Substitutions in a nanobody against a Paenibacillus DUF4375 protein

Our target is a DUF4375 domain-containing protein from Paenibacillus: MLTKIKEEELMYDNIAWICIMPFILKIQGKSMETKFDLYWKLNDGQRGLYMFYSYHNHTKSIFEFFWFAFYFMSEVRSWIGLKNGMSFFNEPEIINIYEELETLIESKYKSVDGTWLKASPSDIEKDKELFVSVNKLYIRYNTQVPHTIKEMNSYIRNHKEEFIEFE

Our starting binder is this nanobody: QVQLVESGGGLVQAGDSLRLSCAASGRTFDLLVMGWFRQAPGKERERVASILVNGGRTDYADSVKGRFTISRDNAKRTLYLQMNTLKPEDTAVYYCAAIDDDWRTYWGQGTQVTVSS

The predicted pose of the binder on its target:
């Protein structure tokens, strides 16, 4: 499955999003079975884009950055998919951020027996140490993401047949 | 890593039943979901049925609801598709598929099912 684009869109700064957006929007709000159906049909590069944007689109605030990381770790169990996706694109710096965020959230919300405590977005308002730690990672994340997107854009432009079909 | 091998395909008449099997080996205890897909000549591969490993919830394509049943035998590491009341439009190559807990995807090589009228 490839995304149909206009030739001029290839050089847009958001080409990575354009390539995966039709698939993400199609399954938004749908069952896990529908999401798995899509994921099975994607190639490895598309799966990397899918994982990256599925999380990134929920990072517009520090509260979302924190809570959706917890949600992806505990409920969806897809956090490892983010790391594997960025490994495909050879993006170690964002993987390091994901791992540090994972370690932080596990230390606060995962019991020694592997069960998850409940978290809410407001937890970082009530816990100053947690807020400081998450905020450091959020700043690093926002600094790093533009570089990671540029690298994914470059990969797409060099492997067009894996992502796009021109209209 | 997971390896998937399908069996049980063949040529049958409309109205007949078949049971497909998929032997899974490797890290099968680390799966999130398994499923059956099919691809008819000149058509895109489509999901037929899926089963969540944890909790066992199943889902079916509308075209097979009430006729097909997906099941899993954890002890034998085997996924099944019971196909009843087969129709010529069920003719396809059937693929076993899985997603593991690392979100890696696996496909079997496929088994042909041909339903003559």
């Amino acid at each position: 499955m490839l995304t149909k684009i206009k030739e001029e869109e290839l050089m847009y700064d958001n080409i990575a999003w354009i390539c995966i957006m039709p698939f993400i929007l199609k399954i938004q709000g749908k069952s896990m079975e529908t999401k798995f159906d899509l994921y099975w049909k994607l190639n490895d590069g598309q799966r990397g884009l899918y994982m990256f944007y599925s999380y990134h689109n929920h990072t517009k605030s520090i509260f979302e950055f924190f809570w959706f990381a917890f949600y992806f770790m505990s409920e969806v169990r897809s956090w490892i998919g983010l790391k594997n996706g960025m490994s495909f694109f050879n993006e170690p710096e964002i993987i390091n951020i994901y791992e540090e965020l994972e370690t932080l959230i596990e230390s606060k919300y995962k019991s020694v027996d592997g069960t998850w405590l409940k978290a809410s977005p407001s937890d970082i308002e009530k816990d100053k140490e947690l807020f400081v730690s998450v905020n450091k990672l959020y700043i690093r994340y926002n600094t790093q993401v533009p570089h990671t997107i540029k690298e994914m854009n470059s990969y797409i432009r060099n492997h067009k047949e894996e992502f796009i079909e021109f209209e | 890593q997971v390896q998937l091998v399908e069996s049980g395909g063949g040529l049958v008449q409309a109205g007949d039943s078949l049971r497909l099997s998929c032997a899974a080996s490797g890290r099968t205890f680390d799966l999130l979901v398994m499923g059956w897909f099919r691809q008819a000549p000149g058509k895109e591969r489509e999901r037929v049925a899926s089963i969540l490993v944890n909790g066992g919830r199943t889902d079916y394509a509308d075209s097979v609801k009430g006729r097909f049943t997906i099941s899993r035998d954890n002890a034998k590491r085997t996924l099944y598709l019971q196909m009843n009341t087969l129709k010529p439009e069920d003719t396809a190559v059937y693929y076993c598929a899985a997603i593991d807990d690392d979100w890696r995807t696996y496909w079997g090589q496929g088994t042909q099912v041909t339903v003559s009228s």

The site is mostly helical. On the target, aromatic Phe36, Tyr39 and Trp40 lie among charged residues, including Glu33, Asp37, Lys41, Arg47 and, in a loop, Arg77. The nanobody meets them with its three binding loops, CDR1 to CDR3, and some framework. Numbering is sequential along each chain and follows no antibody scheme.

All structures and binding effects here are computed, and would need experiments to confirm them. We compare each mutant with the parent, meaning the best design so far.

We begin with G35Y+I99V+D102S. Gly35 in CDR1 grazes target Trp40. In CDR3, Ile99 rests against all three target aromatics, and the Asp102 backbone hydrogen-bonds to target Asn84. The mutant comes out far behind in the prediction, with no reliable bound arrangement. Tyrosine may not fit where glycine was, though any of the substitutions could be responsible.

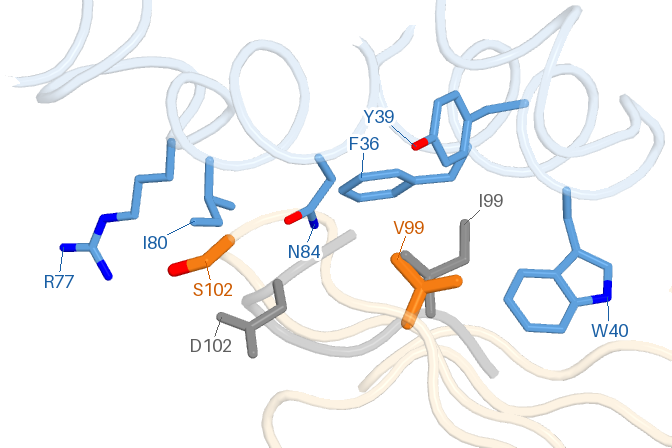
I99V and D102S near target Phe36, Trp40 and Asn84, with old side chains gray, new ones orange and target residues blue. In every panel, a dashed line is a polar contact in that particular model; the description keeps to bonds found in a majority of the models.

Next is S50Y+I99R. Ser50 in CDR2 lightly touches target Glu33, while Ile99 covers the aromatic patch. Predicted affinity decreases sharply, and the nanobody cannot be placed with confidence. Burying a charge against those rings could be costly, as could the added bulk at 50.

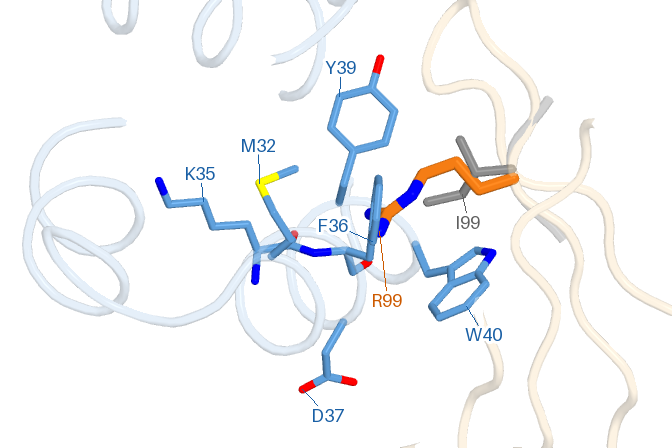
I99R laid onto the parent's pose, near target Phe36, Tyr39 and Trp40.

L32F+L52Y puts rings in place of two leucines, in CDR1 and CDR2, that both lean on target Phe36. The modelled interaction gets much weaker. No dependable complex emerges, so we can only suspect that the rings are too large or rigid for the space.

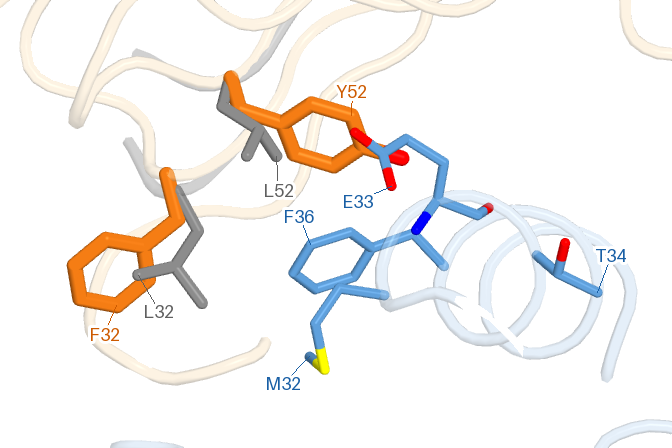
L52Y and L32F laid onto the parent's pose, near target Met32, Glu33 and Phe36.

Now take R57Y+I99T+W103M. Arg57 in CDR2 forms a salt bridge with target Glu33, and Ile99 lies on the aromatics. Trp103 in CDR3 nestles among target Phe36, Tyr39, Met51, Arg77, Ser78 and Gly81, hydrogen-bonding to the Arg77 backbone. This mutant is predicted to bind far more weakly. Its placement is uncertain, plausibly because a charge pair and much nonpolar surface go at once.

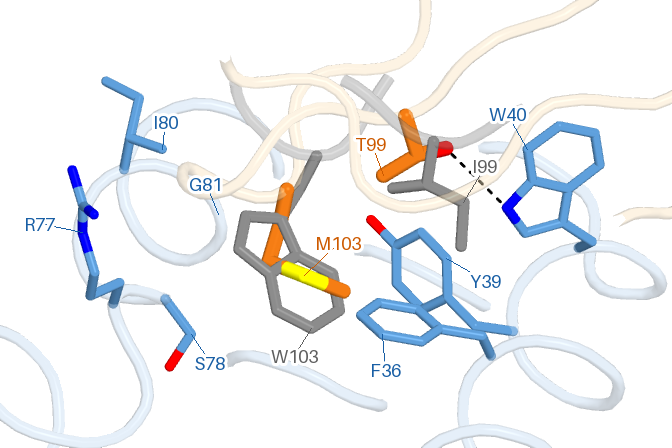
W103M and I99T with target Phe36, Tyr39, Trp40 and Arg77.

D101G+W103F changes the same tryptophan along with CDR3's Asp101, which brushes target Arg77 and Ile80. Predicted affinity decreases greatly, leaving no trustworthy pose. Phenylalanine lacks tryptophan's hydrogen-bond donor, and glycine may loosen the loop.

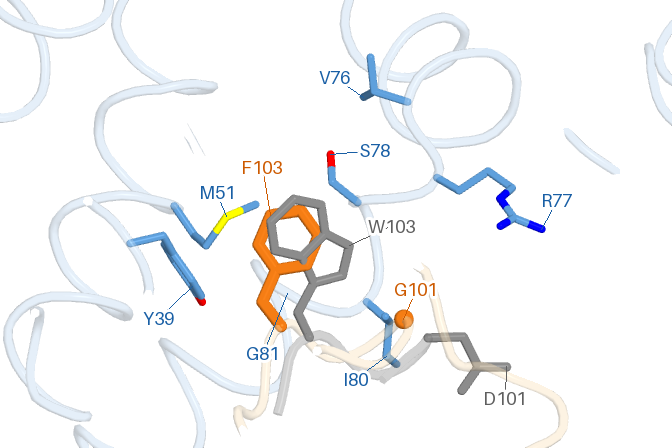
W103F and D101G with target Tyr39, Met51, Arg77 and Ile80.

In D102Q+W103Y+T105S, the tryptophan changes together with Asp102, the partner of target Asn84, and Thr105, which touches target Tyr39 and Trp40 and hydrogen-bonds to target Arg47. The mutant comes out behind in the prediction. Tyr103 occupies the same pocket, bonding to the backbone of target Val76, and Gln102 keeps its backbone bond. Ser105 retains the hydrogen bond but loses threonine's packing, so reduced nonpolar contact is one likely cost.

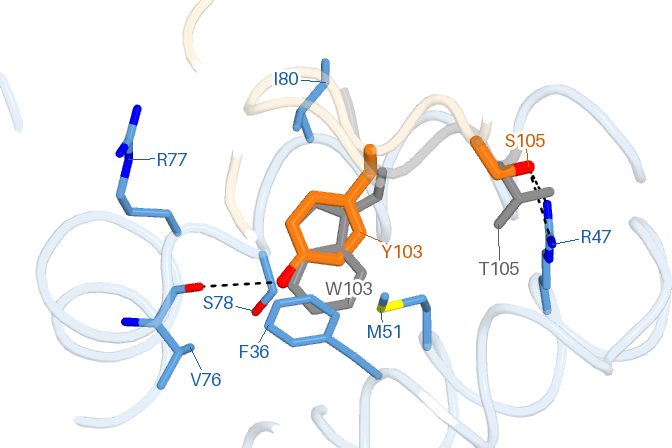
W103Y and T105S with target Phe36, Arg47, Met51 and Val76.

Consider L32R+V33H+I99L. In CDR1, Leu32 touches target Phe36 and Val33 touches target Phe36 and Trp40, sharing the patch with Ile99. Predicted affinity increases, and this becomes the parent. The nanobody shifts: His33 hydrogen-bonds to target Asp37 and Ser50 reaches target Trp40, while a few framework and CDR2 contacts lapse. Arg32 and Leu99 keep their predecessors' partners. The new bonds or leucine's different branching may help, but we cannot separate them.

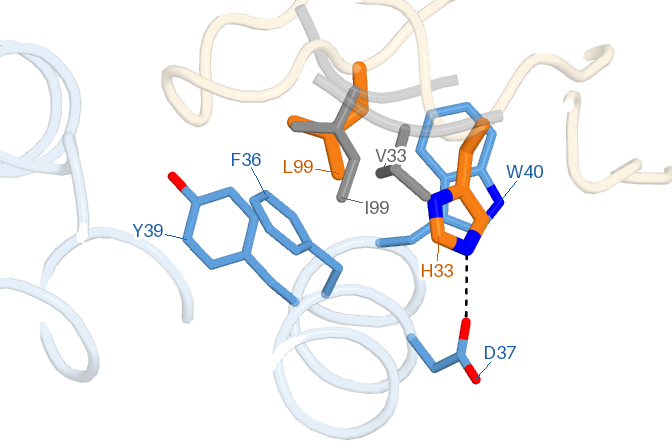
I99L and V33H with target Phe36, Asp37, Tyr39 and Trp40.

On this parent we try G55S+D102E+T105L. Gly55 in CDR2 has no steady contact, Asp102 now pairs with target Arg77, and Thr105 hydrogen-bonds to target Arg47. The modelled interaction gets stronger, and all three substitutions carry forward. Leu105 trades the hydrogen bond for packing against target Trp40 and Arg47. Glu102 keeps the salt bridge and also lies along target Arg77, which binder Asp101 now pairs with too. Ser55 just reaches target Glu33. The longer side chains probably fill the interface more fully.

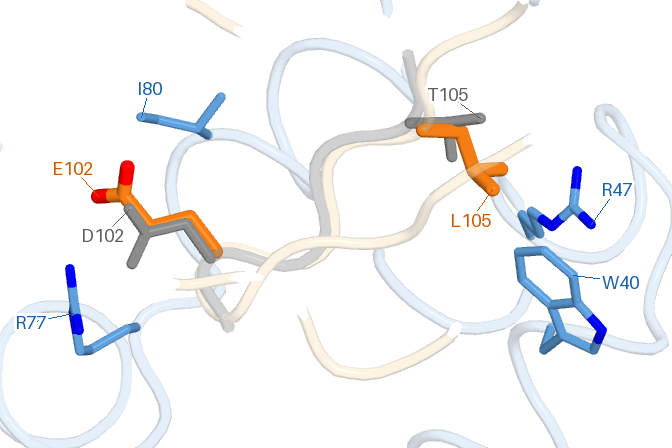
D102E and T105L with target Trp40, Arg47, Arg77 and Ile80.

G35L+S50H+D101S alters Gly35 and Ser50, both beside target Trp40, and Asp101, with its salt bridge to target Arg77. The prediction puts this mutant far behind, without a credible docked structure. Crowding around the target tryptophan would fit the earlier results with tyrosine at 35 or 50, though the lost charge may contribute.

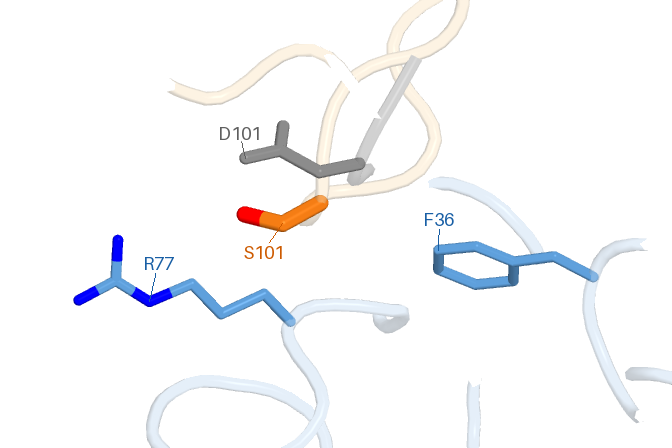
D101S with target Phe36 and Arg77.

With L99I+D101S+E102Q, we restore isoleucine on the aromatic patch and neutralize both acids that pair with target Arg77. The mutant is predicted to bind more weakly. Ile99 touches the same rings, while Ser101 hydrogen-bonds to the arginine and Gln102 rests against it. Binder Asp30 picks up a salt bridge there, but binder Arg32 brings a like charge close. Poorer charge matching is a reasonable explanation.

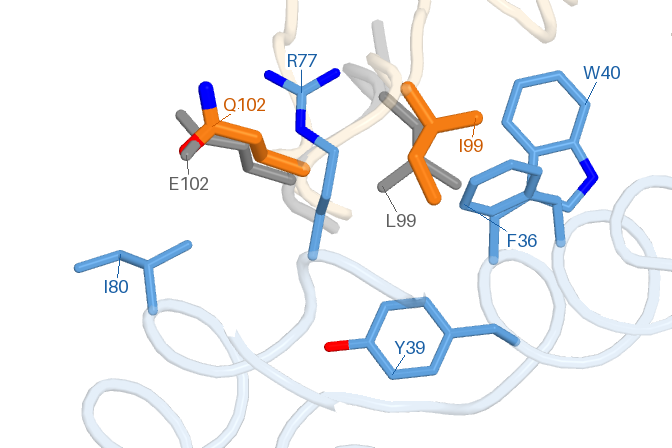
L99I and E102Q with target Phe36, Tyr39, Trp40 and Arg77.

Then comes R32Y+W103D. Arg32 lies on target Phe36, and Trp103 now sits among target Met32, Lys35, Phe36, Tyr39, Met51, Val76 and Ser78. Predicted affinity decreases steeply, and no convincing complex forms. Aspartate would likely leave this largely nonpolar pocket underfilled while burying a charge in it.

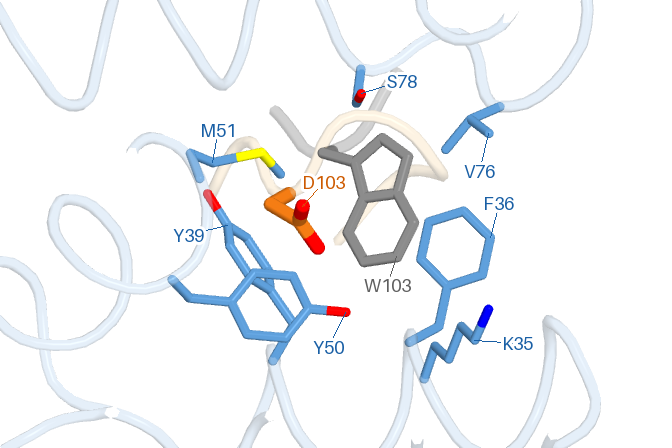
W103D laid onto the parent's pose, among target Phe36, Tyr39, Met51 and Val76.

S55G+L99F+L105F removes Ser55's light touch on target Glu33 and replaces the two CDR3 leucines that meet target Trp40. The modelled interaction gets far weaker. Gly55 has no steady partner, yet both phenylalanines keep the leucines' contacts, and Phe105 adds target Tyr39. The contacts do not explain so large a drop; perhaps the rigid rings fit with strain.

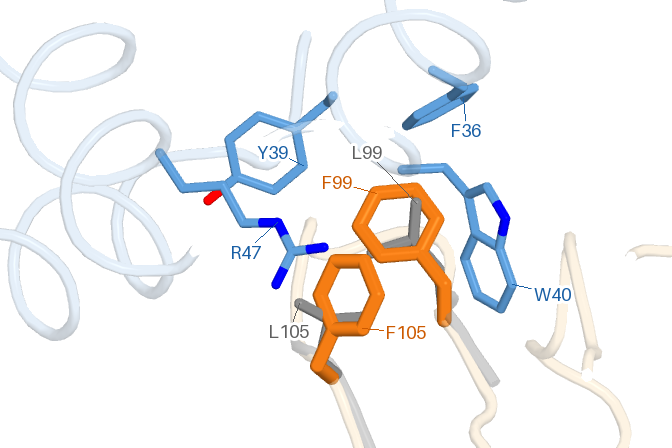
L99F and L105F with target Phe36, Tyr39, Trp40 and Arg47.

We turn to H33L+R104Q. His33 contacts target Phe36 and Trp40 and hydrogen-bonds to target Asp37, while Arg104 in CDR3 leans on target Ile80. This one comes out ahead in the prediction and becomes the parent. Leu33 packs against target Asp37 and Trp40 without the hydrogen bond. Gln104 keeps the isoleucine contact and bonds to target Asn84, and Ser55 gains a backbone hydrogen bond with target Glu33. These gains may outweigh the bond given up.

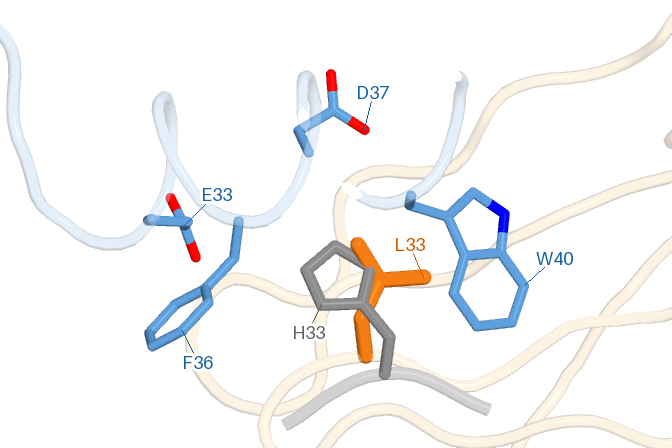
H33L with target Glu33, Phe36, Asp37 and Trp40.

In S50D+D59L+E102D, the outgoing residues are Ser50, against target Trp40, CDR2's Asp59, paired with target Lys41, and Glu102, paired with target Arg77. Predicted affinity decreases. Asp50 hydrogen-bonds to the tryptophan but sits near negatively charged target Asp37. Leu59 cannot form a salt bridge, and the shorter Asp102 keeps its bridge but loses packing. Each could cost something.

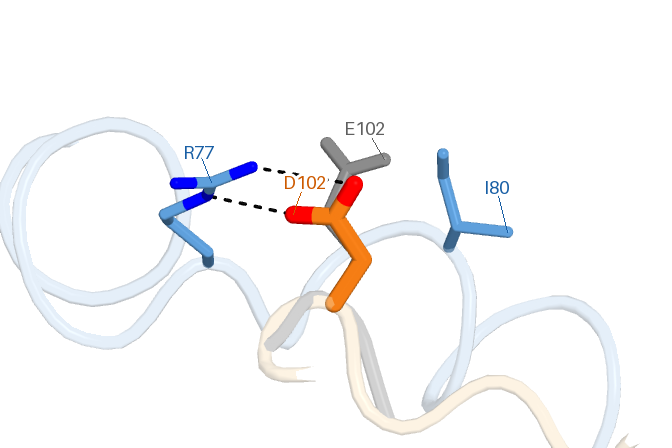
E102D with target Arg77 and Ile80.

G35E+Q104L changes the glycine at the edge of target Trp40 and the glutamine that meets target Ile80 and Asn84. The mutant is predicted to bind much more weakly, and its position is unresolved. Leucine cannot make glutamine's hydrogen bond. Aromatic, aliphatic and acidic residues at 35 have now all accompanied large losses, which suggests a lack of room, although none is tested alone.

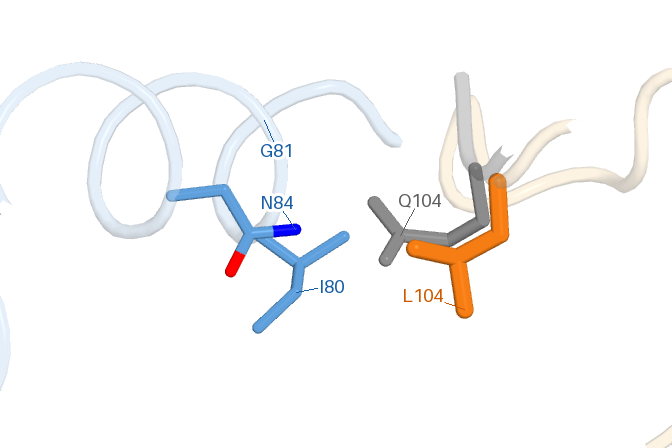
Q104L with target Ile80, Gly81 and Asn84.

E102S+L105A shortens Glu102, on target Arg77, and Leu105, on target Trp40 and Arg47. Here the modelled interaction gets weaker. Ser102 offers a hydrogen bond in place of a salt bridge, and Ala105 only skims target Arg47. Reach seems to matter at one or both positions.

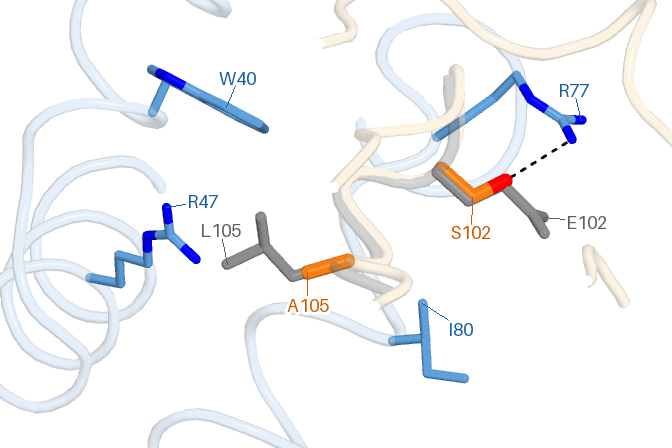
E102S and L105A with target Trp40, Arg47 and Arg77.

R32L+A98K returns Arg32, which rests on target Phe36, to leucine, and lengthens CDR3's Ala98, which scarcely meets target Trp40. It comes out far behind in the prediction. Leu32 makes no steady contact, Lys98 gains none, and the binder's framework Arg47 sits near the like charge of target Lys41. The starting design accommodates Leu32, so lysine disturbing the loop's base is a plausible cause, but the pose has shifted since then.

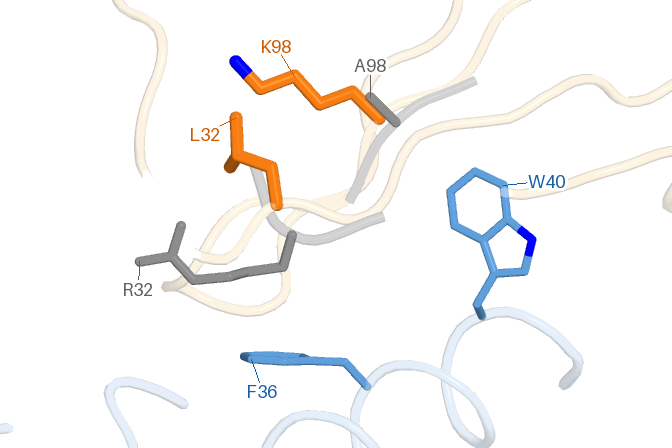
R32L and A98K with target Phe36 and Trp40.

Now consider L33Y+D100N. Leu33 sits against target Asp37 and Trp40, and Asp100 in CDR3 grazes target Phe36. Predicted affinity decreases. Tyr33 adds contact with target Phe36 and Asn100 changes little, but Ser55 loses its hydrogen bonds to target Glu33, and Asp59 its salt bridge to target Lys41. Despite new hydrogen bonds elsewhere, the larger ring may nudge CDR2 away.

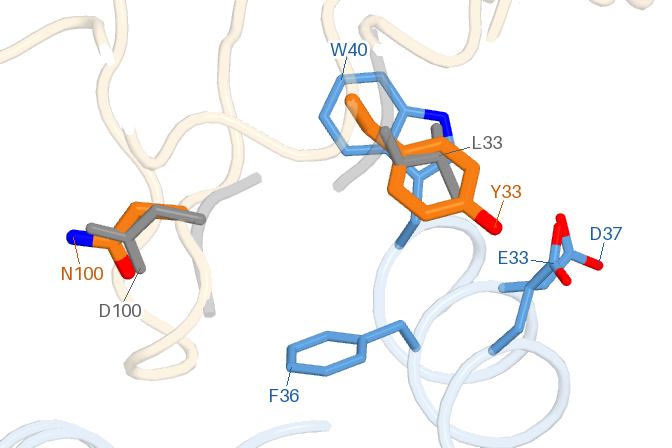
L33Y and D100N with target Glu33, Phe36, Asp37 and Trp40.

The best design overall is therefore the parent produced by H33L+R104Q. Relative to the start it carries L32R+V33L+G55S+I99L+D102E+R104Q+T105L, and it is predicted to bind far more tightly, with a confidently modelled interface.

Here is its sequence: QVQLVESGGGLVQAGDSLRLSCAASGRTFDLRLMGWFRQAPGKERERVASILVNSGRTDYADSVKGRFTISRDNAKRTLYLQMNTLKPEDTAVYYCAALDDEWQLYWGQGTQVTVSS

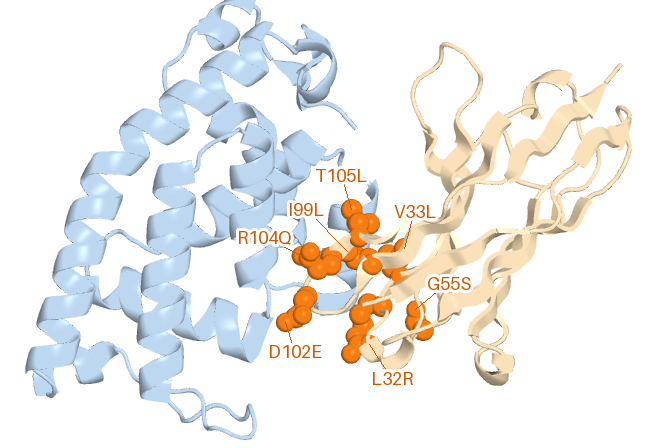
The whole final complex, with the target pale blue, the binder pale orange and side chains that differ from the start as orange spheres.

So what does this target want? Because the substitutions come in groups, our answer for each position is an inference. The predictions favor leucines at binder positions 33, 99 and 105 around target Trp40, and tryptophan at 103 in the pocket lined by target Phe36, Tyr39 and Met51. Around that core they favor matched polar partners: Asp101 and Glu102 for target Arg77, Asp59 for target Lys41, Gln104 for target Asn84 and Ser55 for target Glu33, with Arg32 lying on target Phe36.

They also favor keeping binder positions 35, 50 and 98 small. What they disfavor is replacing Trp103, neutralizing the acids that face target Arg77, placing an acid beside target Asp37, or exchanging the interface leucines for phenylalanine or tyrosine. In these models, the target's aromatic patch is best met by moderately sized aliphatic side chains and one well-seated tryptophan.